# Side chain by side chain: a minibinder for a YceI-like protein

The surface this binder covers is a patch of β-strands flanked by loops and short helical segments. It is rich in threonine and glycine, with scattered charges and a few hydrophobic side chains. It belongs to a lipid/polyisoprenoid-binding YceI-like domain-containing protein from Cytophagales, and the 85-residue minibinder lays two helices across it.

Target sequence: MKKLVTTVAVCLSILFNVSAQGTTKTHTVTYTINNILELDFDNTTQNLAFTFAAANDFETGKTNASAAGLRVRSNKAWTVSVKANTANFAATAGGDANVTANKLSIRKNGTTTFIPLTTADQSLATGAKGGFGTNTFLIDYFANPGYIAPATYTLGVTFTVTAP

Starting binder: SDLSVPQYEKMIEEIFKARRDTQAQLNKVLDAEEAAGGEGPKAAQREARKRQLRQRQKQLAARTNEVDGKLRRAQREEAEREHHQ

Here is the predicted structure of the unmutated complex.
């Protein structure tokens, strides 16, 4: 009894002492990853202009492909939406006041369907998380106002990126 | 001479594939540039490749504008023939 109890006490002491040998040190490294979501034009996008002069311009409209580039930086999946800023084009004196925004349409490069613009956001493009390199795309415009009164017409267009 | 609506649609499909492929190649270069901070021994090679791909995008855009216009004209003419039948 006395020798058995002594042996157990020594073994327990050795176990506790062995665990006290500090050959390894650890610490916690914490990353705080905040949300990042940015939309930018990829190139020197200027205000776009269309000139309607030849008969076919009025009959079938005009496409301006790759007219602007957009790029997204996001640490989440994202959507770029587009809208017209107003329901109608602004016109100079003598122009038609009721040229609706849907006379301008837009599409992402590589898709065939044009989205007629309204004042409501419509999905133009989606993508996965990533930087501006992987999330760059071009857009095409289609202008088809038909036979409208001679004037200068302008429409503001807004792109918005969102993520869940 | 002028082509049919289905022929122009096929041309558009081929052009748009080329536009998507060109954009994918450009995005690879832009991604590599971003990772390198725009520096390193391949910086000149990346700039030359970007210029080549952007020139190809410009050519494909001009081709798109042309074929889109021809397709729309062909569609209008087809619709006019069917209306007057």
């Amino acid at each position: 009894m006395k020798k058995l109890v002594t042996t157990v006490a020594v073994c327990l002491s050795i176990l506790f002492n062995v665990s006290a040998q500090g050959t390894t040190k650890t610490h916690t490294v914490t990353y705080t990853i905040n949300n990042i979501l940015e939309l930018d034009f990829d190139n020197t996008t200027q205000n776009l202009a269309f000139t309607f002069a030849a008969a076919n311009d009025f009959e079938t409209g005009k496409t301006n492909a790759s007219a602007a580039g957009l790029r997204v930086r996001s640490n989440k999946a994202w959507t770029v939406s587009v809208k017209a800023n107003t329901a109608n084009f602004a016109a100079t004196a003598g122009g038609d006041a009721n040229v609706t925004a849907n006379k301008l349409s837009i599409r992402k490069n590589g898709t065939t369907t044009f989205i007629p613009l309204t004042t409501a956001d419509q999905s133009l493009a989606t993508g996965a998380k990533g930087g501006f390199g992987t999330n760059t795309f071009l857009i095409d415009y289609f202008a088809n106002p038909g036979y409208i009164a001679p004037a200068t017409y302008t429409l503001g267009v807004t792109f918005t990126v969102t993520a869940p | 001479s002028d082509l049919s609506v289905p022929q122009y649609e096929k041309m558009i499909e081929e052009i748009f594939k080329a536009r998507r492929d060109t954009q994918a190649q450009l995005n690879k270069v832009l991604d590599a540039e971003e990772a390198a901070g725009g520096e390193g021994p391949k910086a000149a090679q990346r700039e030359a490749r970007k210029r080549q791909l952007r020139q190809r995008q410009k050519q494909l855009a001009a081709r798109t504008n042309e074929v889109d216009g021809k397709l729309r004209r062909a569609q209008r003419e087809e619709a006019e023939r069917e209306h007057h039948q």

All structures and binding effects here are computed rather than measured, and may be mistaken. Each trial modifies the best design so far and is compared with it. Residues belong to the binder unless identified as the target's.

## Trial 1: D31→Q and R76→K

Q: What do D31→Q in helix 1 and R76→K in helix 2 do together?

A: Predicted affinity is about the same, and neither is kept. K76 forms a salt bridge with target E59, where arginine simply packed, and Q31 rests on target G133, which aspartate only grazed. Those gains may be offset as N27 loses contact with target T134, and L30 with target G133.

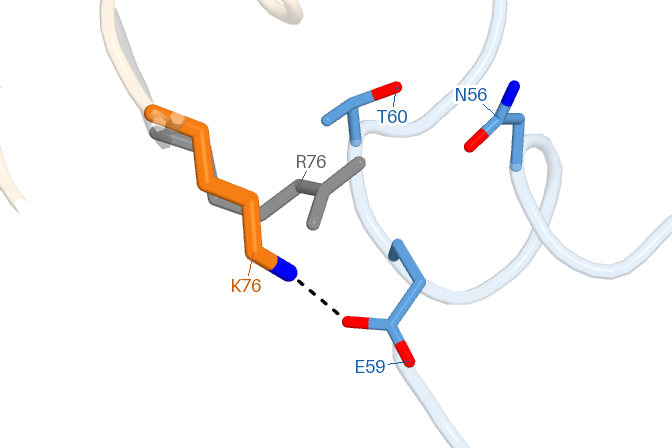
R76→K beside target N56, E59 and T60, with the old side chain gray, the new one orange and target residues blue. Throughout, dashed lines are the polar contacts of just the one model drawn; some don't hold up in repeat predictions, and the text doesn't count them.

## Trial 2: A61→S

Q: How does A61→S in helix 2 fare?

A: It is predicted to impair binding severely, so alanine stays. A61 sits against target A65, whereas the serine variant cannot be placed reliably. A hydroxyl is probably costly to bury in this small nonpolar contact.

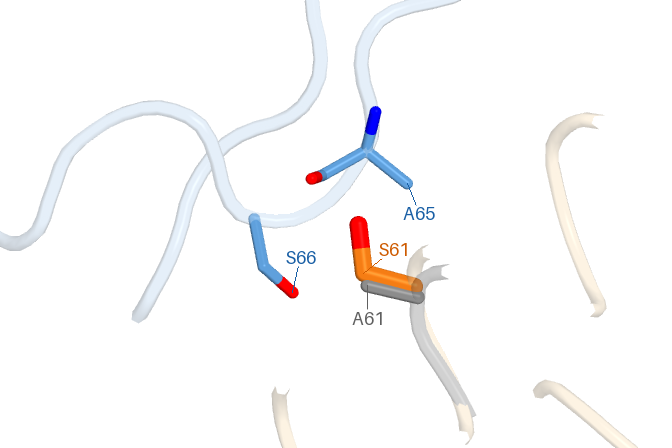
A61→S laid onto the earlier pose, near target A65 and S66.

## Trial 3: Q23→V

Q: What follows from Q23→V in helix 1?

A: Predicted affinity is far lower, and Q23 remains. The glutamine only brushes target N109, T136, F137 and L138, yet with valine no dependable binding position emerges. Such light contacts do not explain so large a loss.

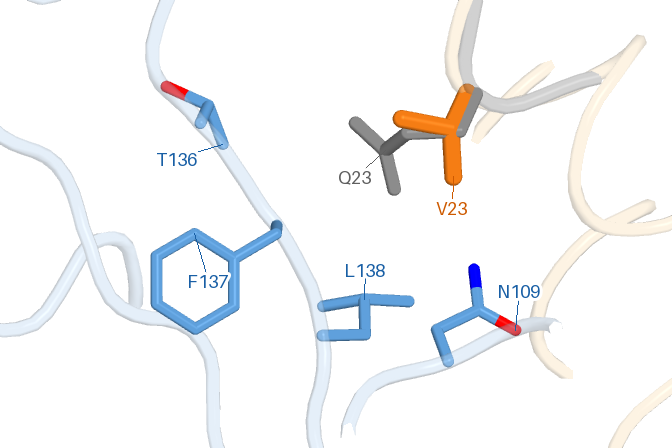
Q23→V overlaid on the earlier pose, with target N109, T136, F137 and L138.

## Trial 4: Q57→Y and R76→L

Q: What happens when helix 2 takes both Q57→Y and R76→L?

A: The variant is predicted to bind much more weakly and is dropped. Q57 lies against target L138 and R76 against target E59, but their replacements leave the binder's placement uncertain. Tyrosine may be too bulky for its site, although either substitution could be responsible.

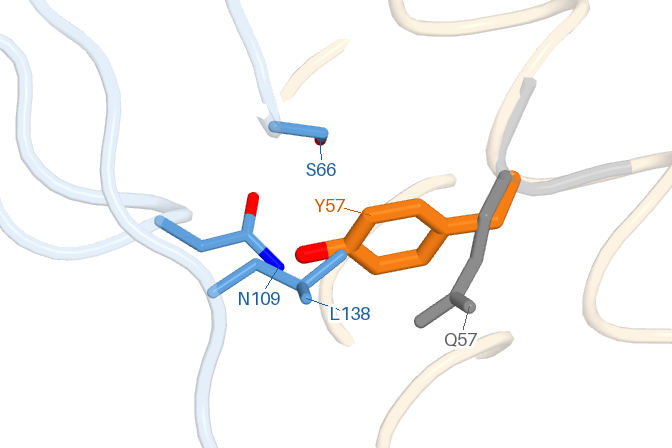
Q57→Y superimposed on the earlier pose, beside target S66, N109 and L138.

## Trial 5: N27→Q

Q: Does lengthening a helix 1 side chain with N27→Q matter?

A: The modelled interface deteriorates sharply, so N27 stays. Asparagine nestles against target G133 and T134 and hydrogen-bonds to the backbone of target T134 and T136. Glutamine yields no convincing complex, perhaps because its extra methylene carries the same amide past those backbone partners.

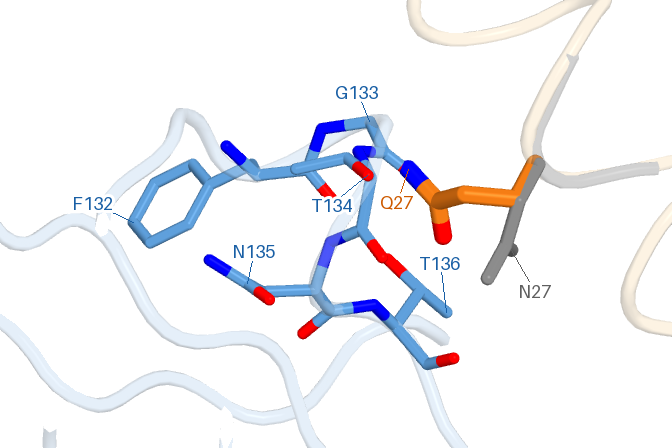
N27→Q laid onto the earlier pose, alongside target F132 through T136.

## Trial 6: F16→V

Q: What is the effect of F16→V, which removes an aromatic ring from helix 1?

A: Predicted affinity is higher, and V16 is carried forward. Phenylalanine spreads over target R107, G110, T111 and T112, while valine keeps only the glycine contact. R72 also loses its hydrogen bond to the backbone of target G61. The shrinking contacts do not explain the gain, but this target loop may accommodate a smaller neighbor more comfortably.

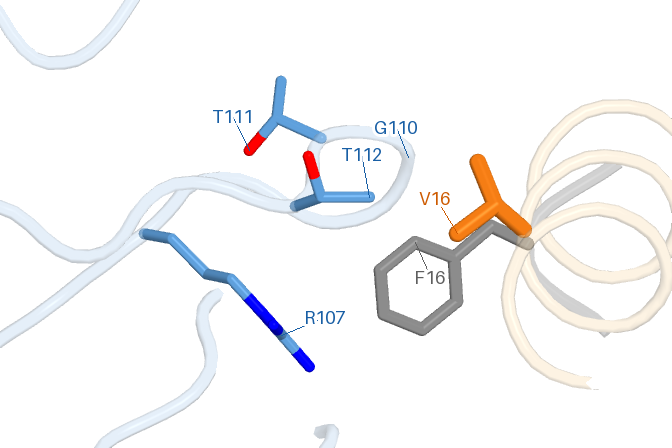
F16→V next to target R107, G110, T111 and T112.

## Trial 7: Q23→A and D31→S

Q: How does helix 1 respond to Q23→A with D31→S?

A: The pair is predicted to impair binding greatly and is set aside. In the best design so far, Q23 skims the target around T136, while D31 meets target G133 and T134 and hydrogen-bonds to the latter's backbone. The variant has no reliable placement. Shorter side chains may fail to reach the surface, but their effects cannot be separated.

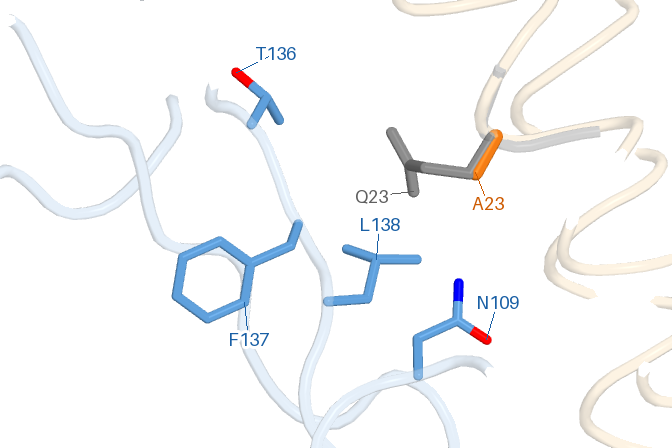
Q23→A overlaid on the earlier pose, near target N109, T136, F137 and L138.

## Trial 8: N27→S

Q: What does N27→S do in helix 1?

A: Predicted affinity is much lower, and asparagine is retained. Serine hydrogen-bonds to the target backbone at G133 instead of T134 and T136. E34 loses its own bond to target G133, though D31 gains one to target T134. With both longer and shorter replacements faring badly, asparagine's reach seems to be what suits this site.

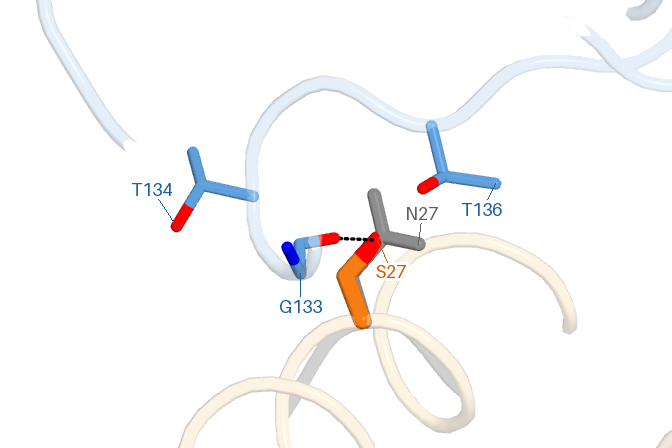
N27→S with target G133, T134 and T136.

## Trial 9: T64→W

Q: What comes of T64→W in helix 2?

A: The modelled interface deteriorates badly, so T64 stays. Threonine rests on target A65, while tryptophan meets target N64 and the binder shifts. V16 moves from target G110 to A65, and R19 trades its hydrogen bond to target S66 for bonds to target N64 and the A65 backbone. The large ring probably cannot fit the original arrangement.

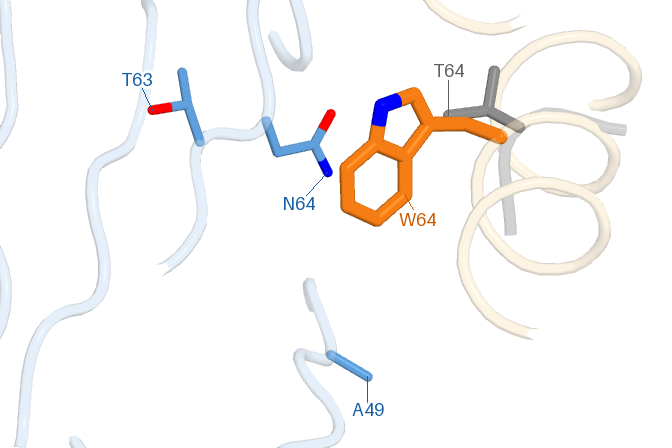
T64→W with the old binder laid onto the new pose, near target A49, T63 and N64.

## Trial 10: D31→A and R76→F

Q: How do D31→A in helix 1 and R76→F in helix 2 fare together?

A: The design is predicted to bind more tightly, and both are kept. F76 lies against target E59 and T60, which R76 only grazes in the preceding design. A31 gives up aspartate's packing and its hydrogen bond to the backbone of target T134. Meanwhile, E34 gains contact with target G131 and a bond to the target's F132 backbone, and binder R73 forms a salt bridge with target E59. The ring may offer a broader packing surface, but neither substitution can be credited alone.

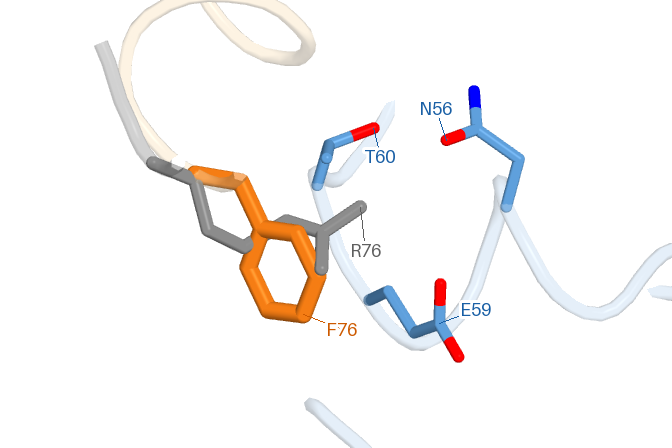
R76→F beside target N56, E59 and T60.

## Trial 11: R72→E

Q: What does reversing a helix 2 charge with R72→E do?

A: It is predicted to impair binding heavily, and R72 remains. Arginine stretches across target T60 and F142, whereas the glutamate variant finds no trustworthy position. Glutamate offers less packing surface and may be repelled by nearby target E59.

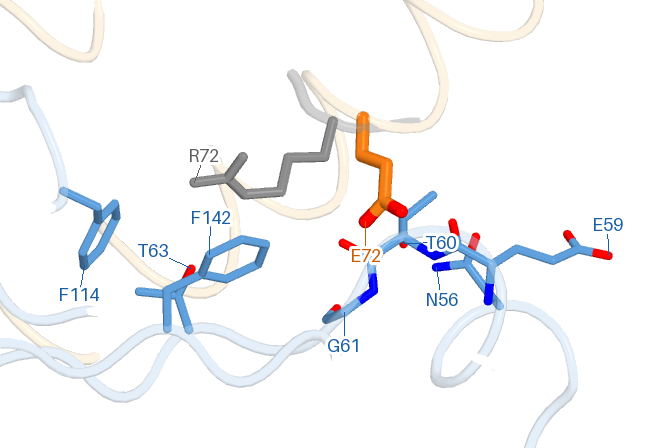
R72→E laid onto the earlier pose, among target residues including E59, T60, T63 and F142.

## Trial 12: R19→A and R72→Y

Q: What if R19→A in helix 1 accompanies R72→Y in helix 2?

A: Predicted affinity is far lower, so both arginines stay. R19 hydrogen-bonds to target S66 and N109 and forms a salt bridge with target D140, while R72 leans on target T60 and F142. The variant's binding geometry is unresolved. Alanine cannot maintain that polar network, a plausible cause, though tyrosine may contribute too.

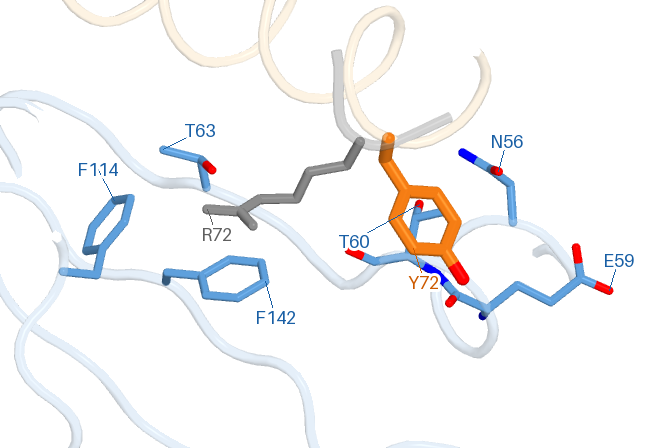
R72→Y overlaid on the earlier pose, with target residues including T60, T63, F114 and F142.

## Trial 13: I12→V and V16→A

Q: What results from trimming helix 1 with I12→V and V16→A?

A: The modelled interface improves, and both join the best design so far. V12 settles against target T112, which isoleucine scarcely reaches, and A16 preserves valine's contact with target G110. Smaller side chains may let the helix sit closer to this loop, although each one's share is unknown.

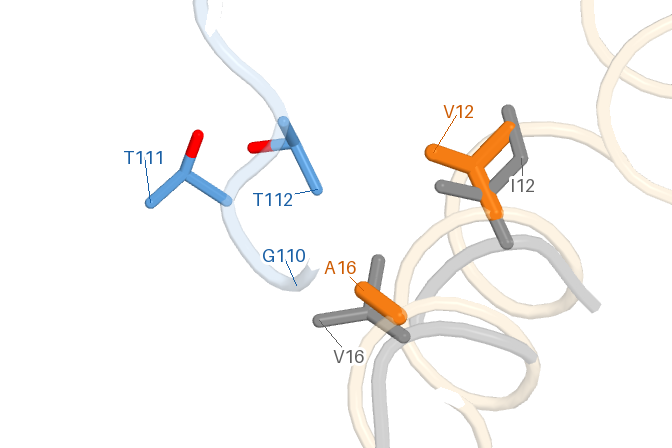
V16→A and I12→V beside target G110, T111 and T112.

## Trial 14: A16→R and R19→F

Q: How does the design take A16→R and R19→F, both in helix 1?

A: It is predicted to bind far more weakly, and neither is adopted. A16 touches target G110, and R19 engages target S66, N109 and D140. After the substitutions, the complex cannot be modelled with confidence. Arginine may crowd the loop, and phenylalanine cannot supply R19's hydrogen bond or salt bridge, so either could matter.

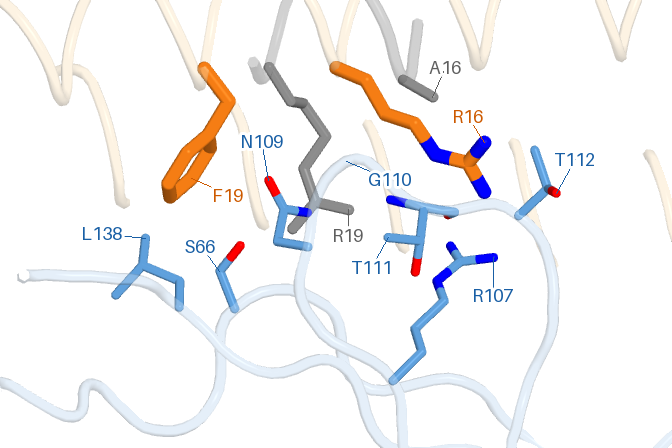
R19→F and A16→R among target residues including S66, R107, N109 and G110.

## Trial 15: Q45→K

Q: Does Q45→K in helix 2 make a difference?

A: Predicted affinity is essentially unchanged, so Q45 stays. Neither glutamine nor lysine makes lasting contact with the target here, which probably explains why the added charge matters so little.

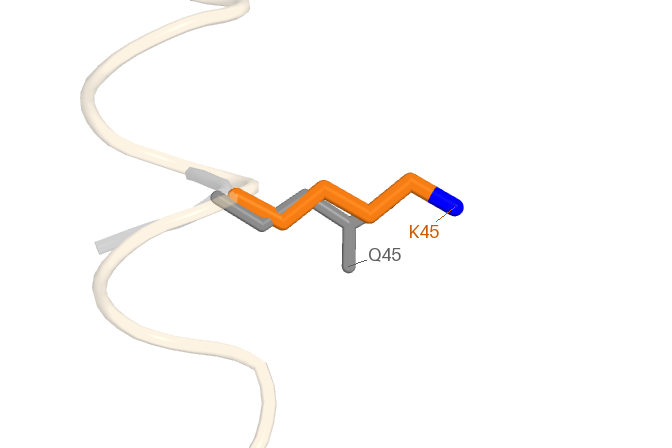
Q45→K, with no target residue close enough to draw.

## Trial 16: R20→K and R72→H

Q: What about R20→K in helix 1 together with R72→H in helix 2?

A: Predicted binding holds about level, and the pair is not carried forward. K20 loses arginine's hydrogen bond to the backbone of target G110 and hardly meets that residue. H72 lacks arginine's bonds to target T63 and the T60 backbone but still covers target T60 and F142, and binder R73 gains contact with target T60. Packing may therefore count for more than hydrogen bonding at position 72.

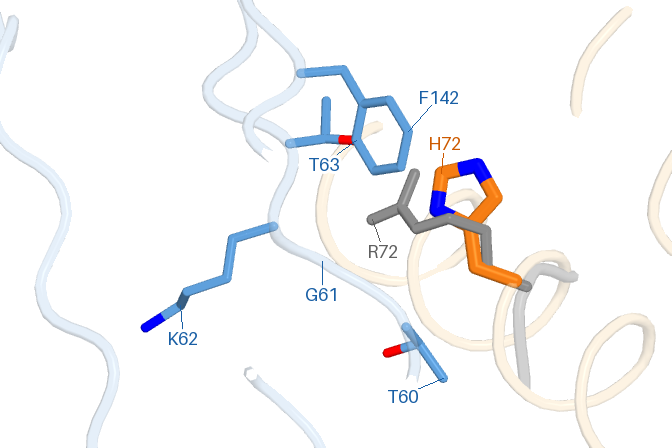
R72→H near target T60, G61, K62, T63 and F142.

## Trial 17: E13→N and D68→E

Q: Where do E13→N in helix 1 and D68→E in helix 2 leave the design?

A: It is predicted to bind about as tightly as before, and neither is kept. N13 gives up glutamate's hydrogen bond to target T112. E68 loses aspartate's packing and hydrogen bond with target T63 but retains the salt bridge to target R107, which may be the more important interaction.

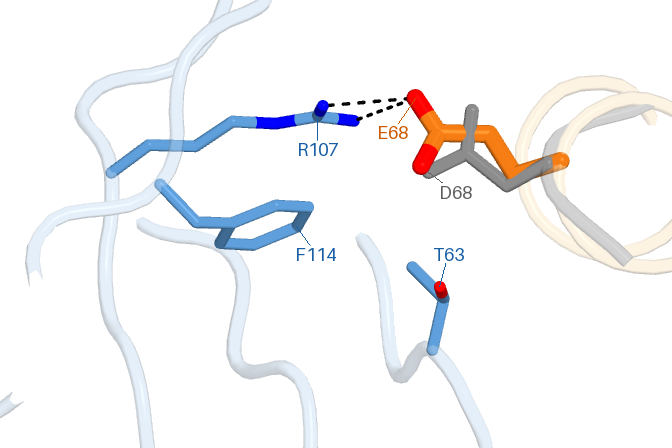
D68→E beside target T63, R107 and F114.

## Trial 18: A16→E and L30→S

Q: What is the combined effect of A16→E and L30→S in helix 1?

A: The modelled interface deteriorates greatly, and both are discarded. E16 keeps alanine's contact with target G110, bonds to its backbone, reaches target T112 and forms a salt bridge with target R107. However, it also approaches the negatively charged target D140. S30 retains leucine's contact with target G133 but not T136. N27 gains contact with target G133, and E34 leaves target G131. Charge repulsion, lost leucine packing or both may outweigh the additions.

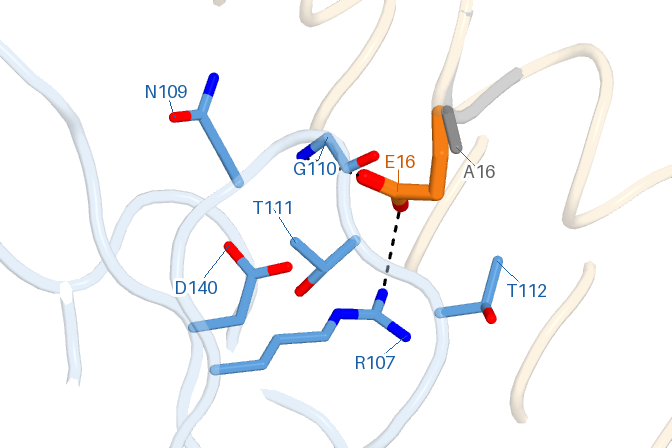
A16→E among target residues including R107, G110, T112 and D140.

## The design with I12→V, F16→A, D31→A and R76→F

The best design overall is the one from trial 13. Its interface is modelled with confidence, and its predicted affinity is far higher than that of the starting binder.

Final binder: SDLSVPQYEKMVEEIAKARRDTQAQLNKVLAAEEAAGGEGPKAAQREARKRQLRQRQKQLAARTNEVDGKLRRAQFEEAEREHHQ

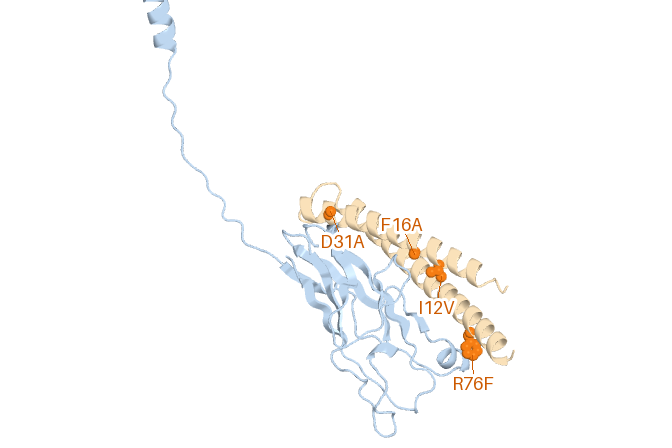
The whole final complex, with the target pale blue, the binder pale orange and side chains that differ from the start as orange spheres.

## What this target wants from a binder

On helix 1, the predictions favor small nonpolar side chains facing the target's G110–T112 loop, with valine at 12 and alanine at 16 the preferred combination. Further along, they favor specific polar residues: asparagine at 27 and glutamine at 23, both of which hydrogen-bond to the target backbone in the final model. R19, linking target S66 and D140, and L30, covering target G133 and T136, also appear important, though each is only replaced alongside another substitution.

On helix 2, the predictions favor compact A61 and T64 against target A65, and a side chain at 72, such as arginine or histidine, that can cover target T60 and F142. Either acidic residue at 68 can pair with target R107. Phenylalanine at 76, over target E59 and T60, is favored in combination with alanine at 31.

The predictions argue against a hydroxyl at 61, a large ring at 64, a negative charge at 72, valine at 23, and a longer or shorter side chain at 27. Extra contacts alone do not ensure higher predicted affinity, and the fit of each side chain to its site appears to matter more.